# A nanobody against the aromatic face and flanking loops of a DUF2155 protein

The site on this DUF2155 domain-containing protein posed a mixed chemical problem. Its strands displayed tyrosine, tryptophan and leucine, while the neighboring loops offered serines, acidic side chains and exposed backbone. A binder had to cover the greasy surface without leaving polar groups buried and unpaired.

Target sequence: MRAFWLTLGLCLAAGAGAAQEVATVAQGAILRGLDKINGQASDLDLANGEMGAFGTLDVELGECRYPEGNPAGDSYAYLTIREQNGGAVVFSGWMLASSPALNALEHARYDIWVLRCKI

Starting nanobody: QVQLQESGGGLVQAGGSLRLSCAASGFTFIPEIMGWYRQAPGKEREFVAAIDIDGGTDYADSVKGRFTISRDNAKNTVYLQMNSLKPEDTAVYYCAAIDFWGTNFNAYWGQGTQVTVSS

The predicted pose of the binder on its target:
């Protein structure tokens, strides 16, 4: 355990810079949807590339990523959300589980956000 | 080469204030999200605050009302104003920058700055 860190101590030429976090691809994501009209919430359990429905929306997970060295630190999911029946894309981008107010779906009836990656 | 340089950490009495800064360089474009995480000894790294390129913010519940995140896009710098500090705020504070466009995603961490709050 601690021996691994001692062997990695040689790599910190990044002491004056930044360490790029390796964002490892997980197997999928757990999302939560809220219907703001009726107050009902439910979770969507999606594999990478899978689509699920919430209300009148289709929610597609591209992939979920997490920091390899700190899996509990955050989860990042790429989502494409559409109105059903071939409707418009209402959201496309990355959401962060730790910061659900950032890059949020802006929809009159529904909120959808990332809870965590499925590791 | 991406660099994140934290400053402003130190020792402060409970009830006091500190202002952390993190200057980012080496990005082709201004990072979409900048933020702060912290790690106390023996604990997992936890989210503190984040701010997007348009000034939208999100905070951990434990710091709401006491901490304020801001950014200066012209200087590519993020700040964390920490007021009403408590001993439980003692941690290494890490600057984070998250750069994404389309399906591309990269996250970066600084080396951290120590904040110690004495009783």

All complexes were modeled, and all binding outcomes were predictions rather than measurements. Residues were numbered sequentially along each chain, not by an antibody scheme. Each mutant was compared with its parent, the best design up to that point.

At the start, the binder's CDR3 lay across target Y76, Y78, W94 and L96, and its CDR2 met the target's S99–L102 loop. Binder A107 and W109 paired backbone to backbone with target E21 and A19, respectively.

## CDR3 on the strands, CDR2 on the loop

D52Y+F105Y+N106D was predicted to make the binder far inferior to the parent. In the parent, binder D52 had rested on target L102, binder F105 on target A23, Y76 and W94, and binder N106 had hydrogen-bonded to target Q20. The mutant could not be placed reliably, so its contacts offered no explanation.

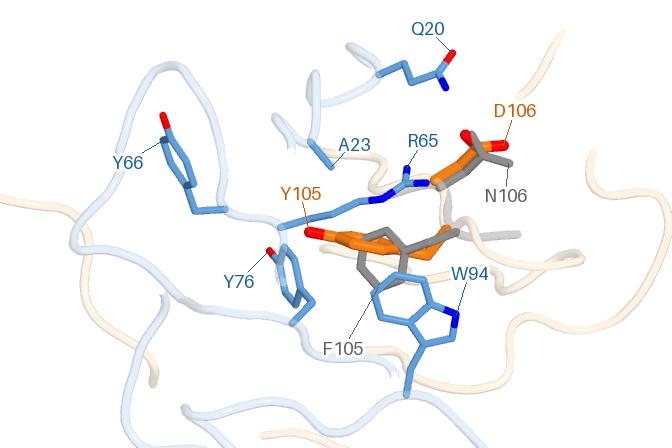
F105Y and N106D, overlaid on the parent's pose near target Q20, A23, Y76 and W94, with old side chains gray, new ones orange and target residues blue. The close-ups each come from a single predicted structure, whose polar contacts are dashed; the text goes by what most predictions agree on, which may be fewer bonds.

On the prediction for A107V, binding would be essentially no different. Valine kept the backbone pairing and packing with target E21 and also reached target Y76, while binder N104 and F105 picked up target R65. The added contacts brought no evident benefit, and the parent was retained.

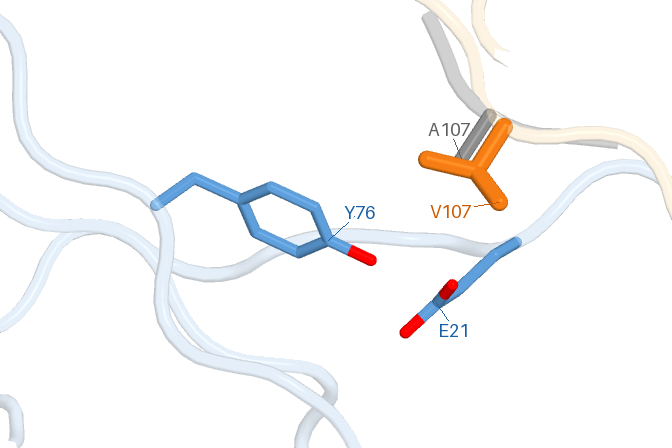
A107V beside target E21 and Y76.

G56R+N104D+F105L was flagged for a large predicted affinity gain. Binder G56 had only grazed target L102, whereas arginine formed a salt bridge with target E106. Binder D104 paired with target R65 and bonded through its backbone to target W94. Binder L105 held target Y76 and W94 but let go of target A23. Charge pairing plausibly helped, though no substitution was isolated. This mutant became the parent.

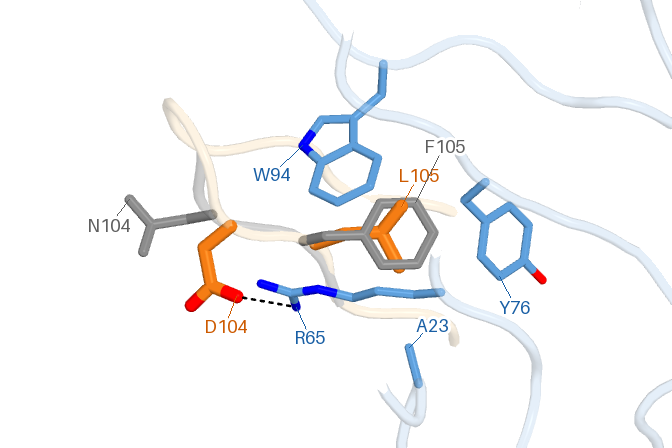
F105L and N104D among target A23, R65, Y76 and W94.

The sequence containing I33A+D58A+T103H was modeled as binding much more loosely. The alanines removed side chains that had covered target L96 and L102 (binder I33) and gripped target S99 and A101 (binder D58). Binder T103 had touched target R65 and Y78. No dependable pose emerged, and the loss could not be apportioned.

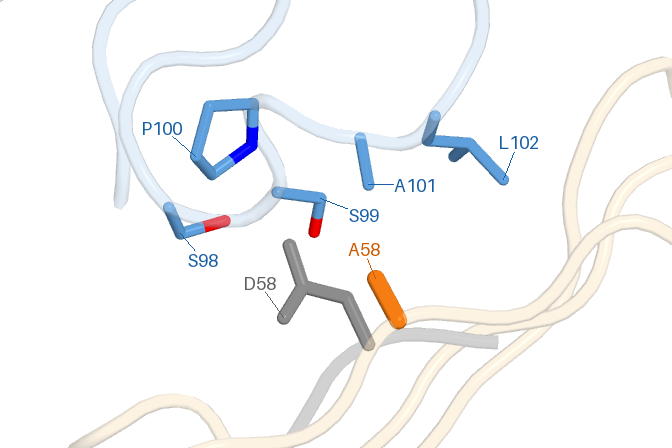
D58A at the target loop from S98 to L102.

The computed outcome of I98F+F100M+T103R was a more stable complex. The packing partners stayed the same: target Y76 and L96 for binder F98, target W94 for binder M100, and target Y78 for binder R103. Binder Y37, F47 and A107 gained contacts with target S98, S99 and E21, respectively. Binder D104 lost its salt bridge to target R65, which suggested that this pair was dispensable. All three substitutions were carried forward.

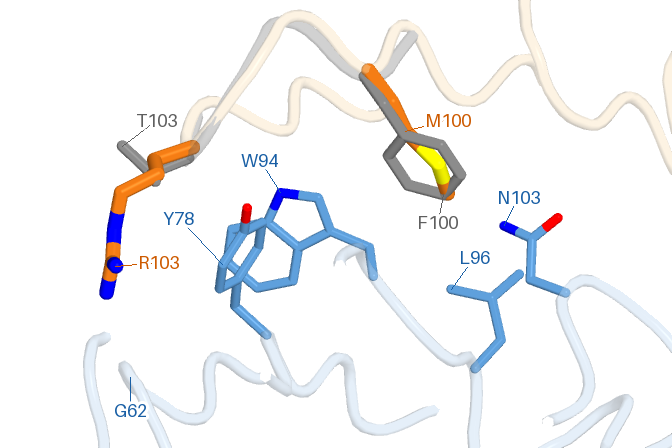
T103R and F100M near target Y78, W94 and L96.

In the models, R56G+D58E+F98I seemed to bind far less strongly than the parent. Glycine gave up the salt bridge to target E106. Binder E58 kept the hydrogen bond to the backbone of target A101 but shifted its packing toward target P100 and L102, and binder F47 left target S99. Binder I98 still touched target Y76 and L96. The missing charge pair was a plausible but unproven cause.

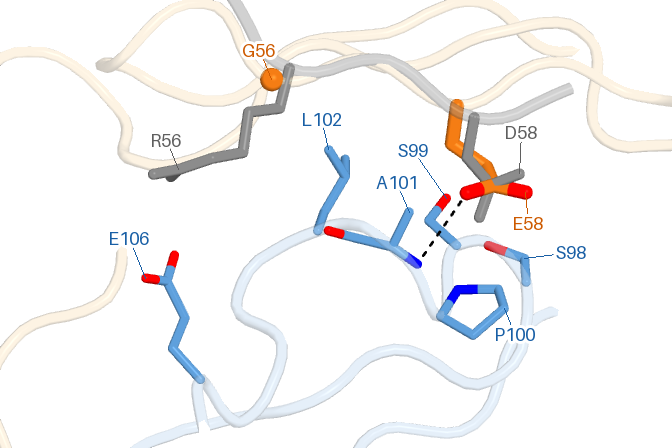
D58E and R56G with target S98–L102 and E106.

## The E21 segment and the S98–E106 stretch of the target

For binding the target, A107Y was expected to be far inferior to the parent. Tyrosine kept the backbone pairing with target E21 but traded packing on that residue for target Y76. The backbone of binder L105 also lost its hydrogen bond to target R65. The ring was probably too bulky to fit without disturbing CDR3.

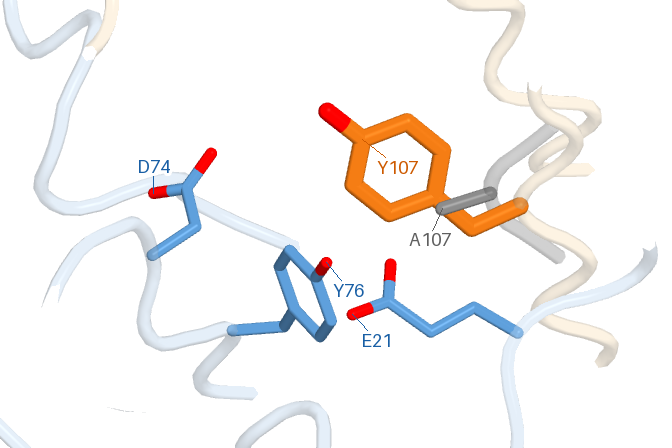
A107Y near target E21, D74 and Y76.

By prediction, R56G+D58E+R103P would make binding much weaker. The bridge to target E106 vanished again, binder E58 shifted as before, and proline scarcely reached target Y78, where arginine had packed. Binder V2 and Y108 also lost target A18, and binder F47 lost target S99, suggesting a disturbance across the interface.

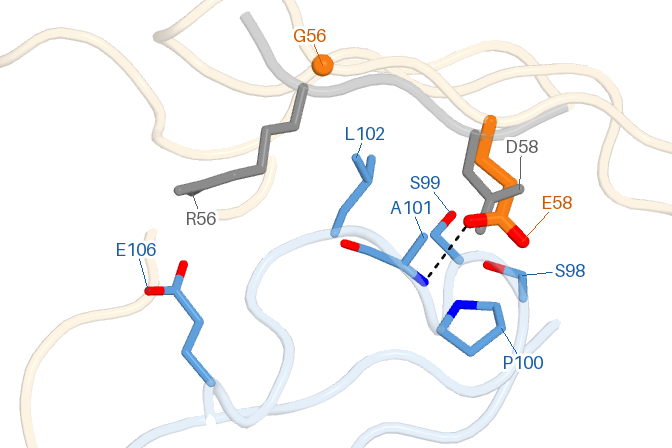
D58E and R56G beside target S99, A101, L102 and E106.

The flag on R56K+G102Q+N106L was a predicted affinity loss. Lysine kept the positive charge but settled on target A101 and L102 instead of pairing with target E106, so arginine's reach or shape may have mattered. Binder Q102 gained a hydrogen bond from its backbone to target W94. Binder L106 forfeited the hydrogen bond to target Q20, an equally possible cause.

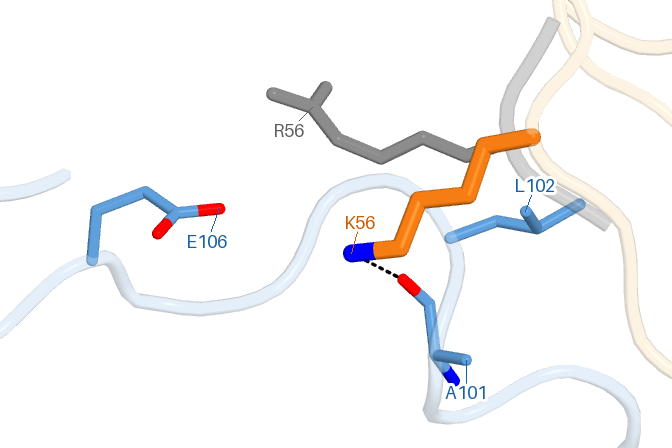
R56K near target A101, L102 and E106.

The sequence carrying D58L+R103S+A107H was computed to bind far more loosely. Its placement was too uncertain for contacts to be read. Chemically, leucine could not replace aspartate's hydrogen bond to target A101, serine offered target Y78 little surface, and histidine added bulk beside target E21. Any of these could have contributed.

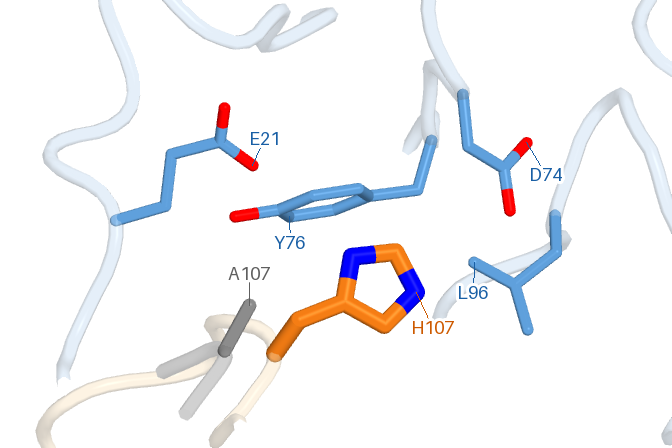
A107H with target E21, D74, Y76 and L96.

The predicted outcome of D58E+F98I+R103P was a greatly destabilized complex. The replaced residues had engaged the target's S99 and A101, Y76 and L96, and Y78, respectively, and no trustworthy pose showed what became of those contacts. Binder R56 was still present, so it was evidently not enough to offset these changes.

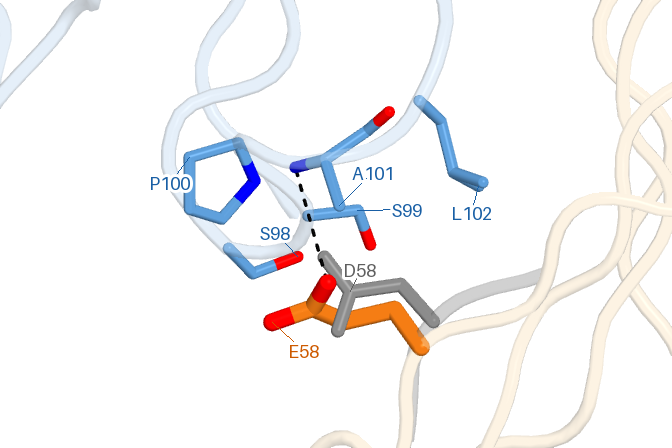
D58E alongside target S98–L102.

## Around target Y76 and A101

The F98Q mutant appeared, as modeled, to bind much less strongly than the parent. Glutamine still met target Y76 but no longer covered target L96, and binder L105 lost its backbone hydrogen bond to target R65. This lone substitution suggested that the patch needed a hydrophobic partner, a role for which an amide was poorly suited.

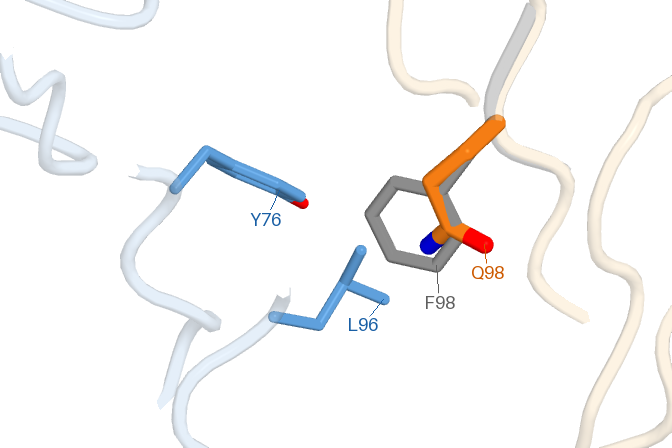
F98Q against target Y76 and L96.

In terms of predicted binding, D58T made the design far inferior to the parent. Threonine lay against target S99 and L102 but lacked the hydrogen bond to the backbone of target A101. Binder F47 and L105 lost contacts with target S99 and R65, respectively, and new ones at target D74 and W94 did not compensate. Aspartate's carboxylate probably suited the loop's backbone better than a short, branched side chain.

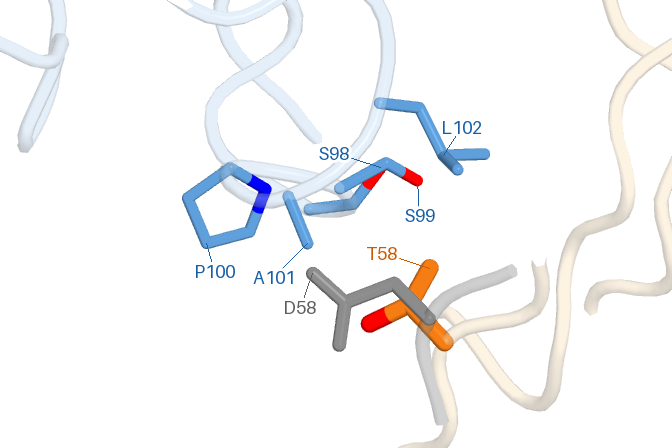
D58T near target S99, A101 and L102.

On the prediction made with this parent, A107V would make binding stronger. Valine again preserved the contacts with target E21 and added packing on target Y76. The backbones of binder R45 and G102 gained hydrogen bonds to target N70 and W94, while binder Y37 and F47 lost contacts with target S98 and S99. The same substitution had earlier been neutral, so its value apparently depended on the intervening changes, perhaps binder F98 and L105, which also touched target Y76. This mutant became the parent.

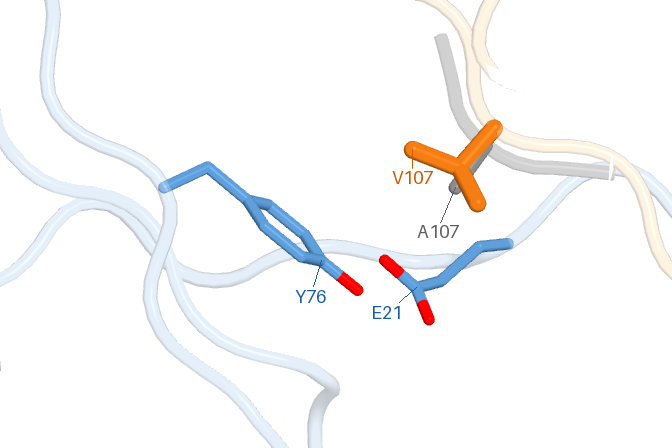
A107V with target E21 and Y76.

## The target's L102 and Q20 flanks

D52N drew a flag for a predicted loss of affinity. Aspartate had packed against target L102, whereas asparagine hydrogen-bonded to that residue's backbone. Binder Y37 and F47 regained their contacts with target S98 and S99, and binder R45 lost target N70. The contacts did not clearly explain the decline.

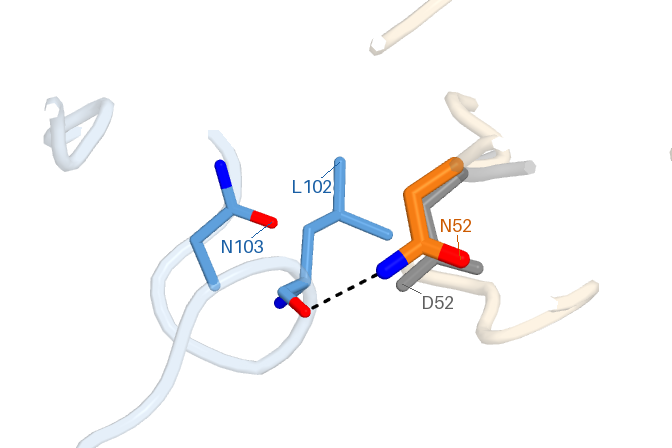
D52N beside target L102 and N103.

The sequence containing A50E was predicted to bind much more loosely. Alanine had merely brushed target S99 and L102. Glutamate made a hydrogen bond to target S99, but binder D52 came off target L102, binder F98 off target Y76, and binder R45 off target N70. Fitting a long, charged side chain here probably cost more than the new bond returned.

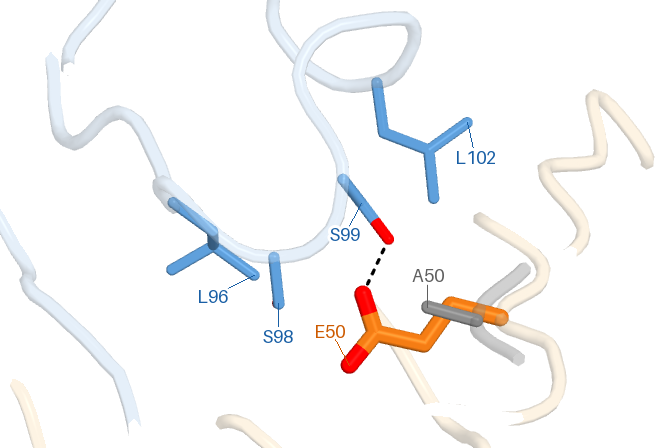
A50E among target L96, S98, S99 and L102.

The modeled outcome of T57M+D104V+Y108Q was a less stable complex. Binder M57 remained as marginal to the interface as threonine had been, and binder V104 gained a hydrogen bond from its backbone to target W94. Binder Q108 kept target Q20 but lost the tyrosine's packing on target A18, a possible cause that was not tested alone.

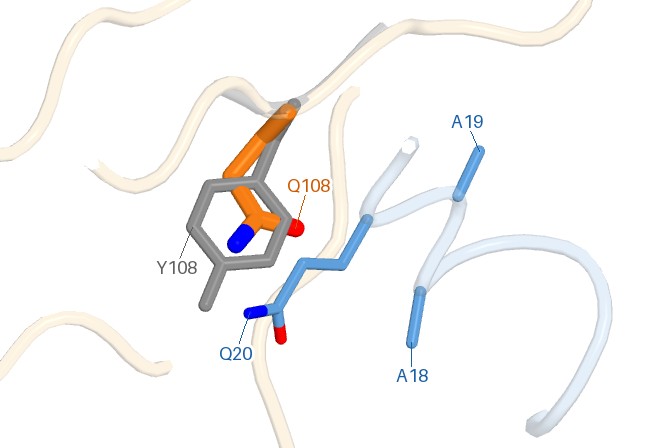
Y108Q along target A18, A19 and Q20.

## The whole interface

The best design carried G56R+I98F+F100M+T103R+N104D+F105L+A107V. It was predicted to bind far better than the starting nanobody, and its interface was modeled with confidence.

Final sequence: QVQLQESGGGLVQAGGSLRLSCAASGFTFIPEIMGWYRQAPGKEREFVAAIDIDGRTDYADSVKGRFTISRDNAKNTVYLQMNSLKPEDTAVYYCAAFDMWGRDLNVYWGQGTQVTVSS

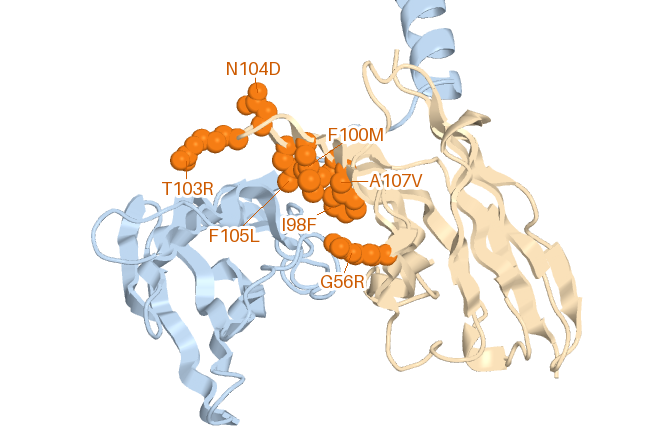
The final complex, with the target pale blue, the binder pale orange and side chains that differ from the start shown as orange spheres.

The predictions favored hydrophobic cover for the target's strands: phenylalanine at binder position 98 over target Y76 and L96, and a compact valine at binder position 107 against target E21 and Y76. Binder M100, R103 and L105 completed the cover of the target's aromatic residues, although their separate contributions were unresolved.

At the target's loops, the predictions favored aspartates at binder positions 58 and 52, facing target A101 and L102, and a small residue at binder position 50. Binder R56 paired with target E106, and binder N106 and Y108 along target Q20, also appeared preferable, but only on the evidence of combined substitutions.

The changes to avoid in the binder were a polar amide at 98, a bulky ring at 107, glutamate at 50, and even modest replacements of the aspartates at 52 and 58. A new hydrogen bond that came at the expense of existing packing was not enough to improve predicted binding.